# Reshaping a minibinder against a plasmid stabilization protein

A phenylalanine stands out among the smaller hydrophobic side chains of the site studied here, with a glutamate as its next neighbor. The site belongs to a plasmid stabilization system protein from Pseudonocardiaceae, possibly represented by just one domain.

Target sequence: MGYTLDVDPDARAQIRALPPEGAIALVEAFEVLSLVPERGEPANARNPTGGLYHLPFGDGRGLITYLLLTTQGRVDVLVVTRVSFEQHPVA

Starting minibinder, 65 residues: DNNDEEFVKFMRKRFKKMSKETLINILEVVEELIEQFEDDNKENDDTVKLLKIMRKVLEEEIKKA

In silico complex, binder last:
Amino acid sequence: MGYTLDVDPDARAQIRALPPEGAIALVEAFEVLSLVPERGEPANARNPTGGLYHLPFGDGRGLITYLLLTTQGRVDVLVVTRVSFEQHPVA
Amino acid sequence: DNNDEEFVKFMRKRFKKMSKETLINILEVVEELIEQFEDDNKENDDTVKLLKIMRKVLEEEIKKA
């Protein structure tokens, strides 16, 4: 049984800033969040059941910050951060 | 071609396990990405192709769910 994945409007704006290879990697990472979101790293090690998690994607070039709502069976993607993806050049 | 077929199989296998609501939310993100890359520049034709493949698979799985 999987989790319902939702993407916050702020995260959608950040996703639009990703380069193409980051975009592909992000969508592939959504599978992990929908099926096994517990695989991510708690954002606060002192309160791992508080529900805020990180998942690296694209070989660590990007980071998803999400809220894991275990009792509701939901994952809310809150932030998508570029760590080392390059900005798209203009042709 | 070869990569496209394996990509479709991989994505379909994973999408089949997801709820309809999740698939719709992912599809919305994929559609926004396609629009962004087509609108802003043309350098990413291969990636837009992959995103369109994802869109097609998502649409198919949503109809089944």

Every structure and outcome below reflects a computer model's reading of the interface rather than an experiment.

The binder's second helix ran across the site, reaching target F30 with I26 and V29, while its first and third helices added flanking contacts. Each mutant was built on the current lead, the best design up to that point, and compared with it. Target residues are always labeled as such, and all others belong to the binder.

## E43F

E43, in a binder loop, had no steady contact with the target. Replacing it with phenylalanine was predicted to weaken binding. The mutant could not be placed with confidence, a result the original contacts did not explain.

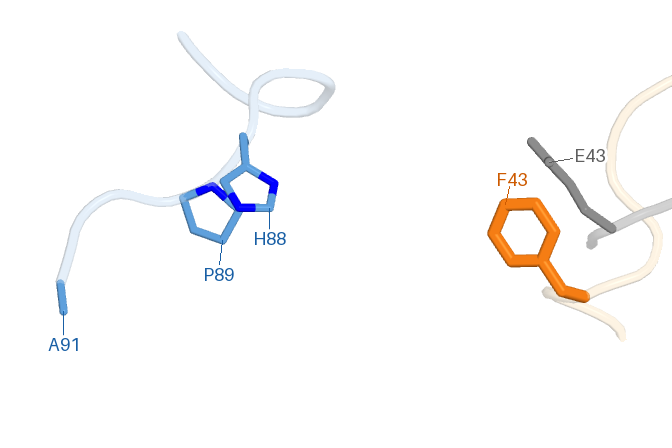
E43F near target H88, P89 and A91, with the old side chain in gray, the new one in orange and target residues in blue. Each close-up shows one of several predicted models, with close polar atoms joined by dashes; the text follows the consensus of the predictions, so the two can differ.

## R14L and T22A

R14, in the first helix, lay against target E31 and formed a salt bridge with it. T22, in the second, hydrogen-bonded to the backbone of target Y3 and L5 and touched the latter. The double mutant was predicted to bind worse, and its position became uncertain. Leucine has no charge and alanine no hydroxyl, so either loss could have been responsible.

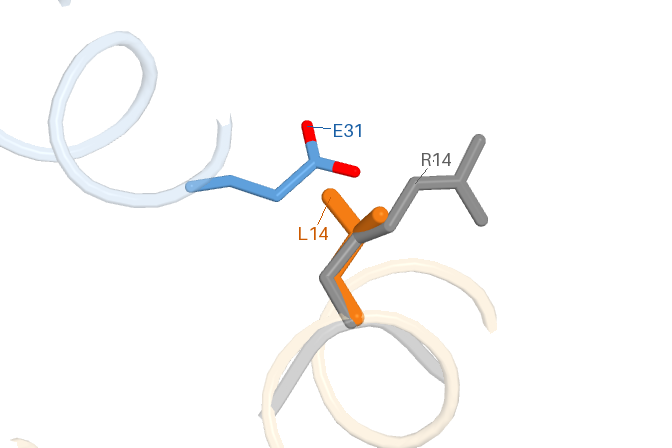
R14L beside target E31, with the mutant overlaid on the earlier pose.

## F37I and E43K

F37, in the second helix, covered target P19, P20 and A23, while E43 had no regular partner. Together, the substitutions left predicted binding about the same, and neither was kept. I37 reached only target P20, which T47 no longer touched, and K43 found no partner. A smaller hydrophobic residue at 37 seemed tolerable, at least in this pairing.

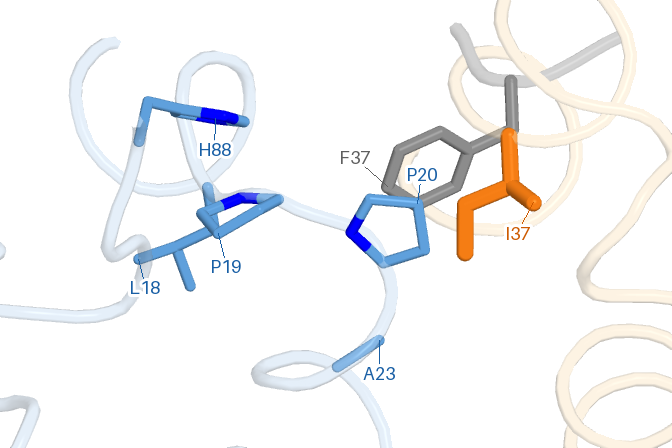
F37I with target L18, P19, P20, A23 and H88.

## Q36W

Q36, in the second helix, only grazed target R16. Tryptophan here was predicted to weaken binding. No reliable arrangement emerged, perhaps because the broad, rigid ring was hard to accommodate.

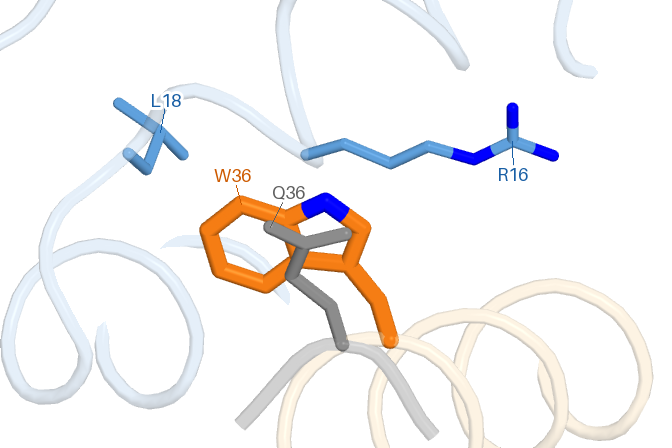
Q36W next to target R16 and L18.

## E21K

E21, early in the second helix, rested on target T4 and formed a salt bridge with target R74. The lysine mutant was predicted to bind worse and had no well-defined placement. Reversing the charge may have turned attraction to the arginine into repulsion, besides altering the fit against the threonine.

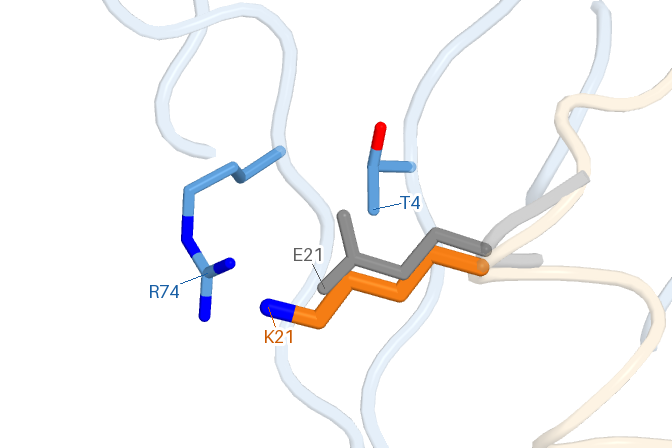
E21K with target T4 and R74.

## T22E and N25F

T22 hydrogen-bonded to the backbone of target Y3 and L5. One turn along the helix, N25 bonded to the backbone of target L5 and to target D6. Changing both was predicted to weaken binding, and the complex became uncertain. Short polar side chains suit an exposed strand edge, and a longer glutamate and a nonpolar ring probably could not reproduce their bonds.

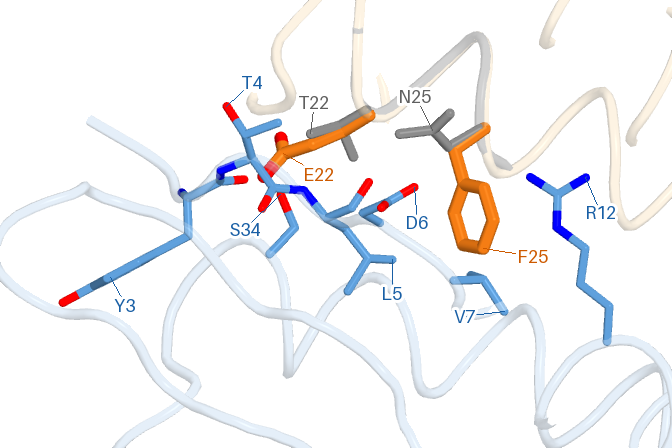
T22E and N25F, superimposed on the earlier pose, with target Y3, T4, L5, D6, V7, R12 and S34.

## M18S and F37Q

M18, in the loop after the first helix, leaned on target E31 and S34, while F37 covered target P19, P20 and A23. This mutant was predicted to bind worse. It settled into no convincing orientation, plausibly because both substitutions traded hydrophobic surface for polar groups.

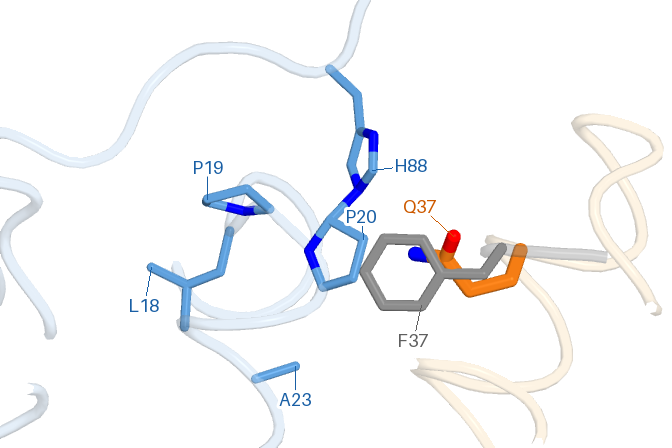
F37Q, overlaid on the earlier pose, with target L18, P19, P20, A23 and H88.

## S19L and D45Y

Both positions lay in loops, where S19 brushed target T4 and D45 made no lasting contact. The pair was predicted to strengthen binding, and the mutant became the current lead. L19 lightly touched target G2, Y3 and T4, whereas Y45 still had no steady partner. Leucine may have offered more surface to the target's N-terminus, but such faint contacts did not establish which substitution helped.

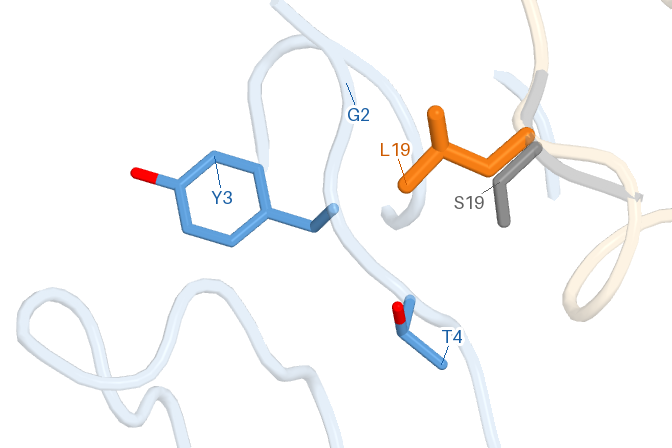
S19L alongside target G2, Y3 and T4.

## E21G and L33T

In the new lead, E21 still rested on target T4 but lacked its salt bridge. L33, further along the second helix, sat against target I15 and A23. The double mutant was predicted to bind far worse, with no dependable placement. Glycine can destabilize a helix, and threonine is smaller and more polar than leucine, so either could have loosened the fit.

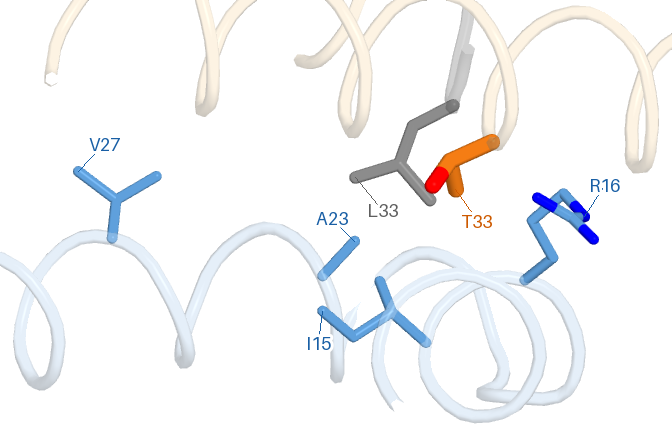
L33T with target I15, R16, A23 and V27.

## E21D and T22L

These substitutions altered neighboring contacts, E21 with target T4 and T22 with the backbone of target Y3 and L5. They were predicted to weaken binding sharply, and the binder's position was unresolved. Aspartate kept the charge but shortened the reach, while leucine removed the hydrogen-bonding hydroxyl. Their effects could not be separated.

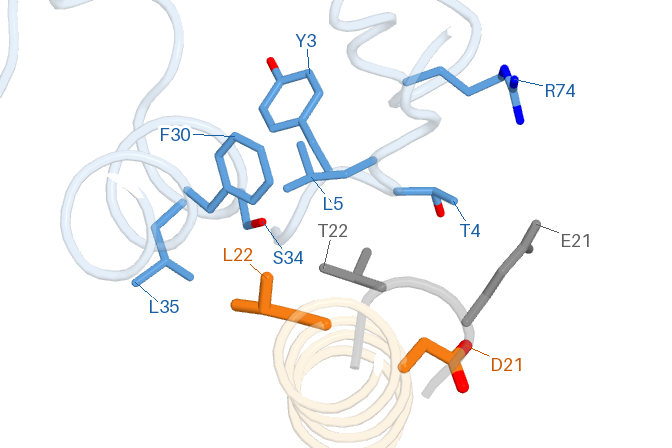
E21D and T22L among target Y3, T4, L5, F30, S34, L35 and R74.

## M54K

M54, in the third helix, lay against target I24 and V27. With lysine there, the binder was predicted to bind far better, and this mutant became the current lead.

K54 kept the contact with target V27 and formed a salt bridge with target E31. Lysine probably suited this boundary because its hydrocarbon stem can cover a nonpolar residue while its charged tip reaches an acid. Elsewhere, F15 gained contact with target E31, M18 with target L35 and L19 with target Y3, while I26 lost target L5 and V29 lost target V7.

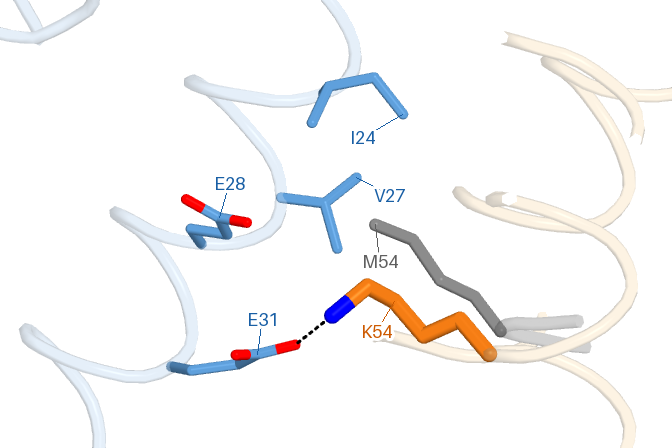
M54K with target I24, V27, E28 and E31.

## M18R

M18 now nestled against target E31 and L35. Arginine in its place was predicted to weaken binding greatly. R18 instead touched target G2 and hydrogen-bonded to the backbone of target Q72. Although F15 gained target G2 and K54 gained a salt bridge with target E28, both R14 and F15 lost their hold on target E31. The new contacts apparently could not make up for that disruption.

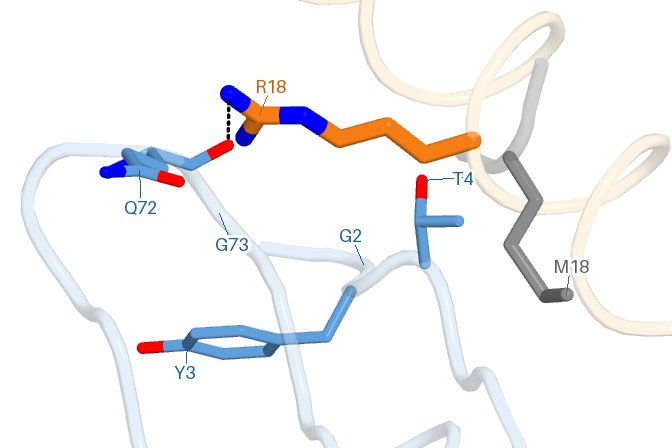
M18R with target G2, Y3, T4, Q72 and G73, the old binder overlaid on the new pose.

## T22V and E28D

T22 bonded to the backbone of target Y3 and L5, and E28, in the same helix, formed a salt bridge with target R12. The mutant was predicted to bind far worse and could not be positioned reliably. Both changes looked conservative, but valine copies threonine's shape without its hydroxyl, and aspartate may have fallen short of the arginine.

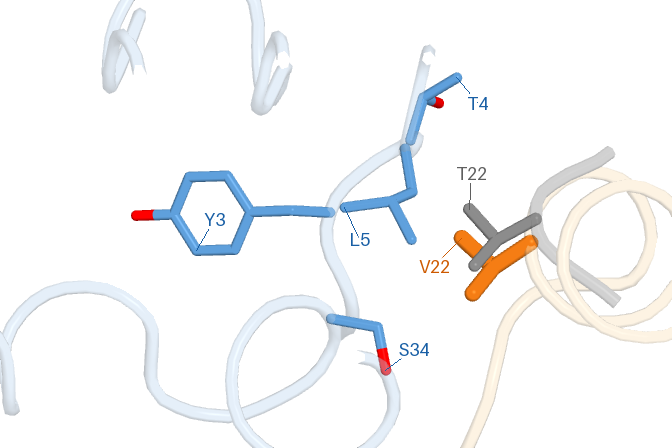
T22V with target Y3, T4, L5 and S34.

## V29I

V29, midway along the second helix, touched target F30. Isoleucine was predicted to strengthen binding, giving a new current lead. I29 held on to target F30 and restored the contact with target V7, suggesting that its extra carbon filled a small hydrophobic gap.

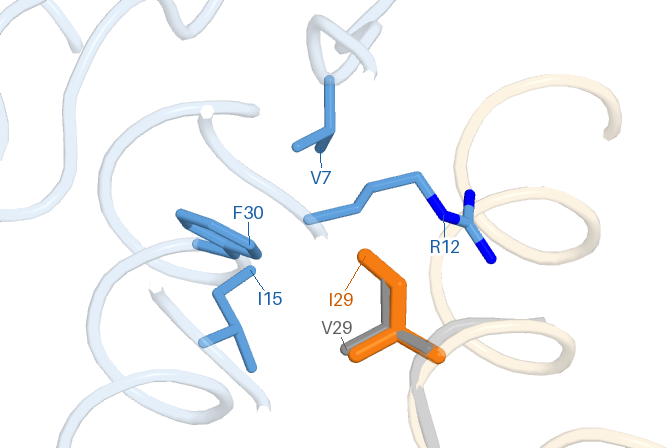
V29I among target V7, R12, I15 and F30.

## Q36M and T47G

By this stage, Q36 lay against target R16 and hydrogen-bonded to its backbone. T47, in the third helix, touched target P20 and I24. The double mutant was predicted to bind better and took over as the current lead.

M36 stayed against target R16 without the hydrogen bond, while G47 only skimmed its former partners. R14 gained a salt bridge with target E28, I29 reached target R12, and K42 met target P20. Flexible methionine may have fitted where tryptophan had not, or glycine may have let the binder settle closer, but neither was tested alone.

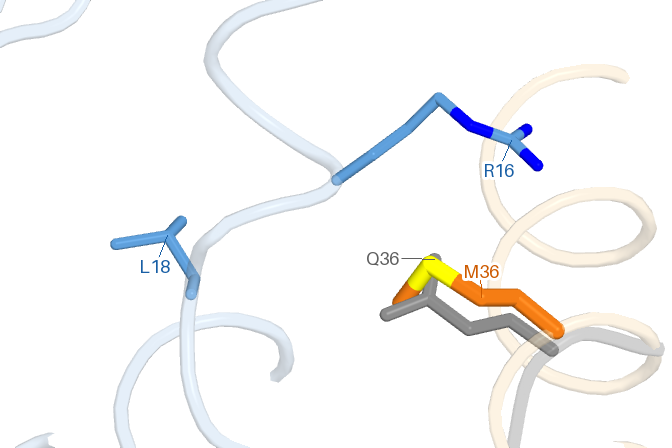
Q36M beside target R16 and L18.

## M18R with I29, M36 and G47

M18 still rested on target E31 and L35 in this updated background. Arginine was predicted to make binding far worse, this time with no trustworthy placement. The repeated result suggested that the spot suited an uncharged, hydrophobic side chain despite the nearby acid.

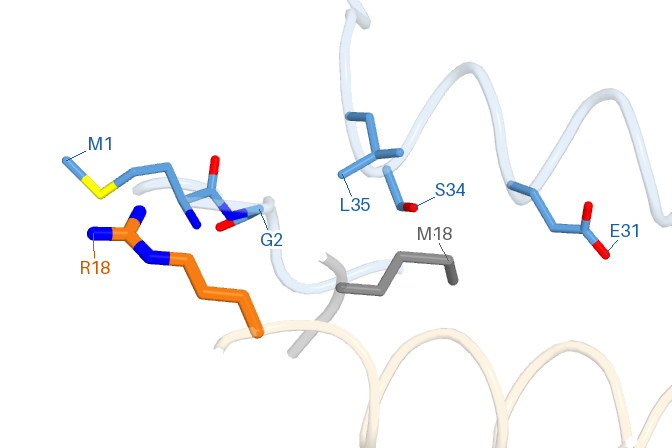
M18R, superimposed on the earlier pose, with target M1, G2, E31, S34 and L35.

## What the target asks of a binder

The best design carried S19L, V29I, Q36M, D45Y, T47G and M54K. It had a confidently modelled interface and was predicted to bind far better than the starting design.

Final sequence: DNNDEEFVKFMRKRFKKMLKETLINILEIVEELIEMFEDDNKENYDGVKLLKIKRKVLEEEIKKA

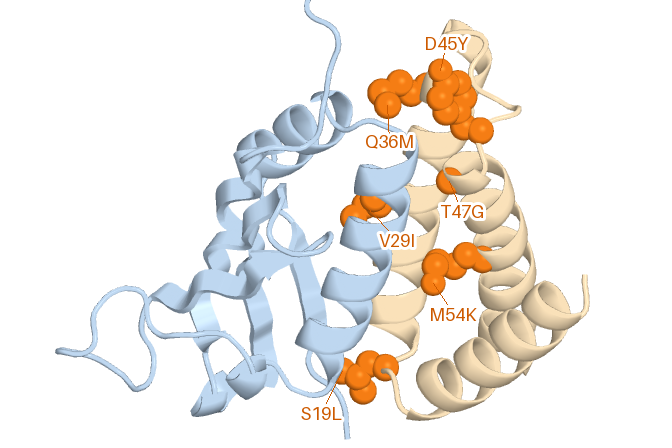
The final complex, with the target in pale blue, the binder in pale orange and the changed side chains as orange spheres.

The predictions favored a hydrophobic center. I26 and I29 covered target F30, V30 met target V27, L33 met target I15 and A23, and L50 and L51 met target I24. F37, Y45 and V48 gathered around target P20. Of these positions, only 29 was changed alone, and it preferred isoleucine to valine.

Around that center, the predictions favored complementary charges. R14 and K54 paired with target E31, and E32 with target R12 and R16. Lysine at 54 gave the largest predicted gain. At the target's strand edge, the short polar side chains of T22 and N25 supplied hydrogen bonds to the backbone.

The predictions argued against arginine at 18, lysine at 21, tryptophan at 36 and phenylalanine at 43. Every mutant that replaced T22 was also predicted to bind worse, though each carried a second substitution. Overall, they favored keeping methionine at 18, glutamate at 21 and threonine at 22, with snug hydrophobic packing in the middle and a long, positive side chain at 54.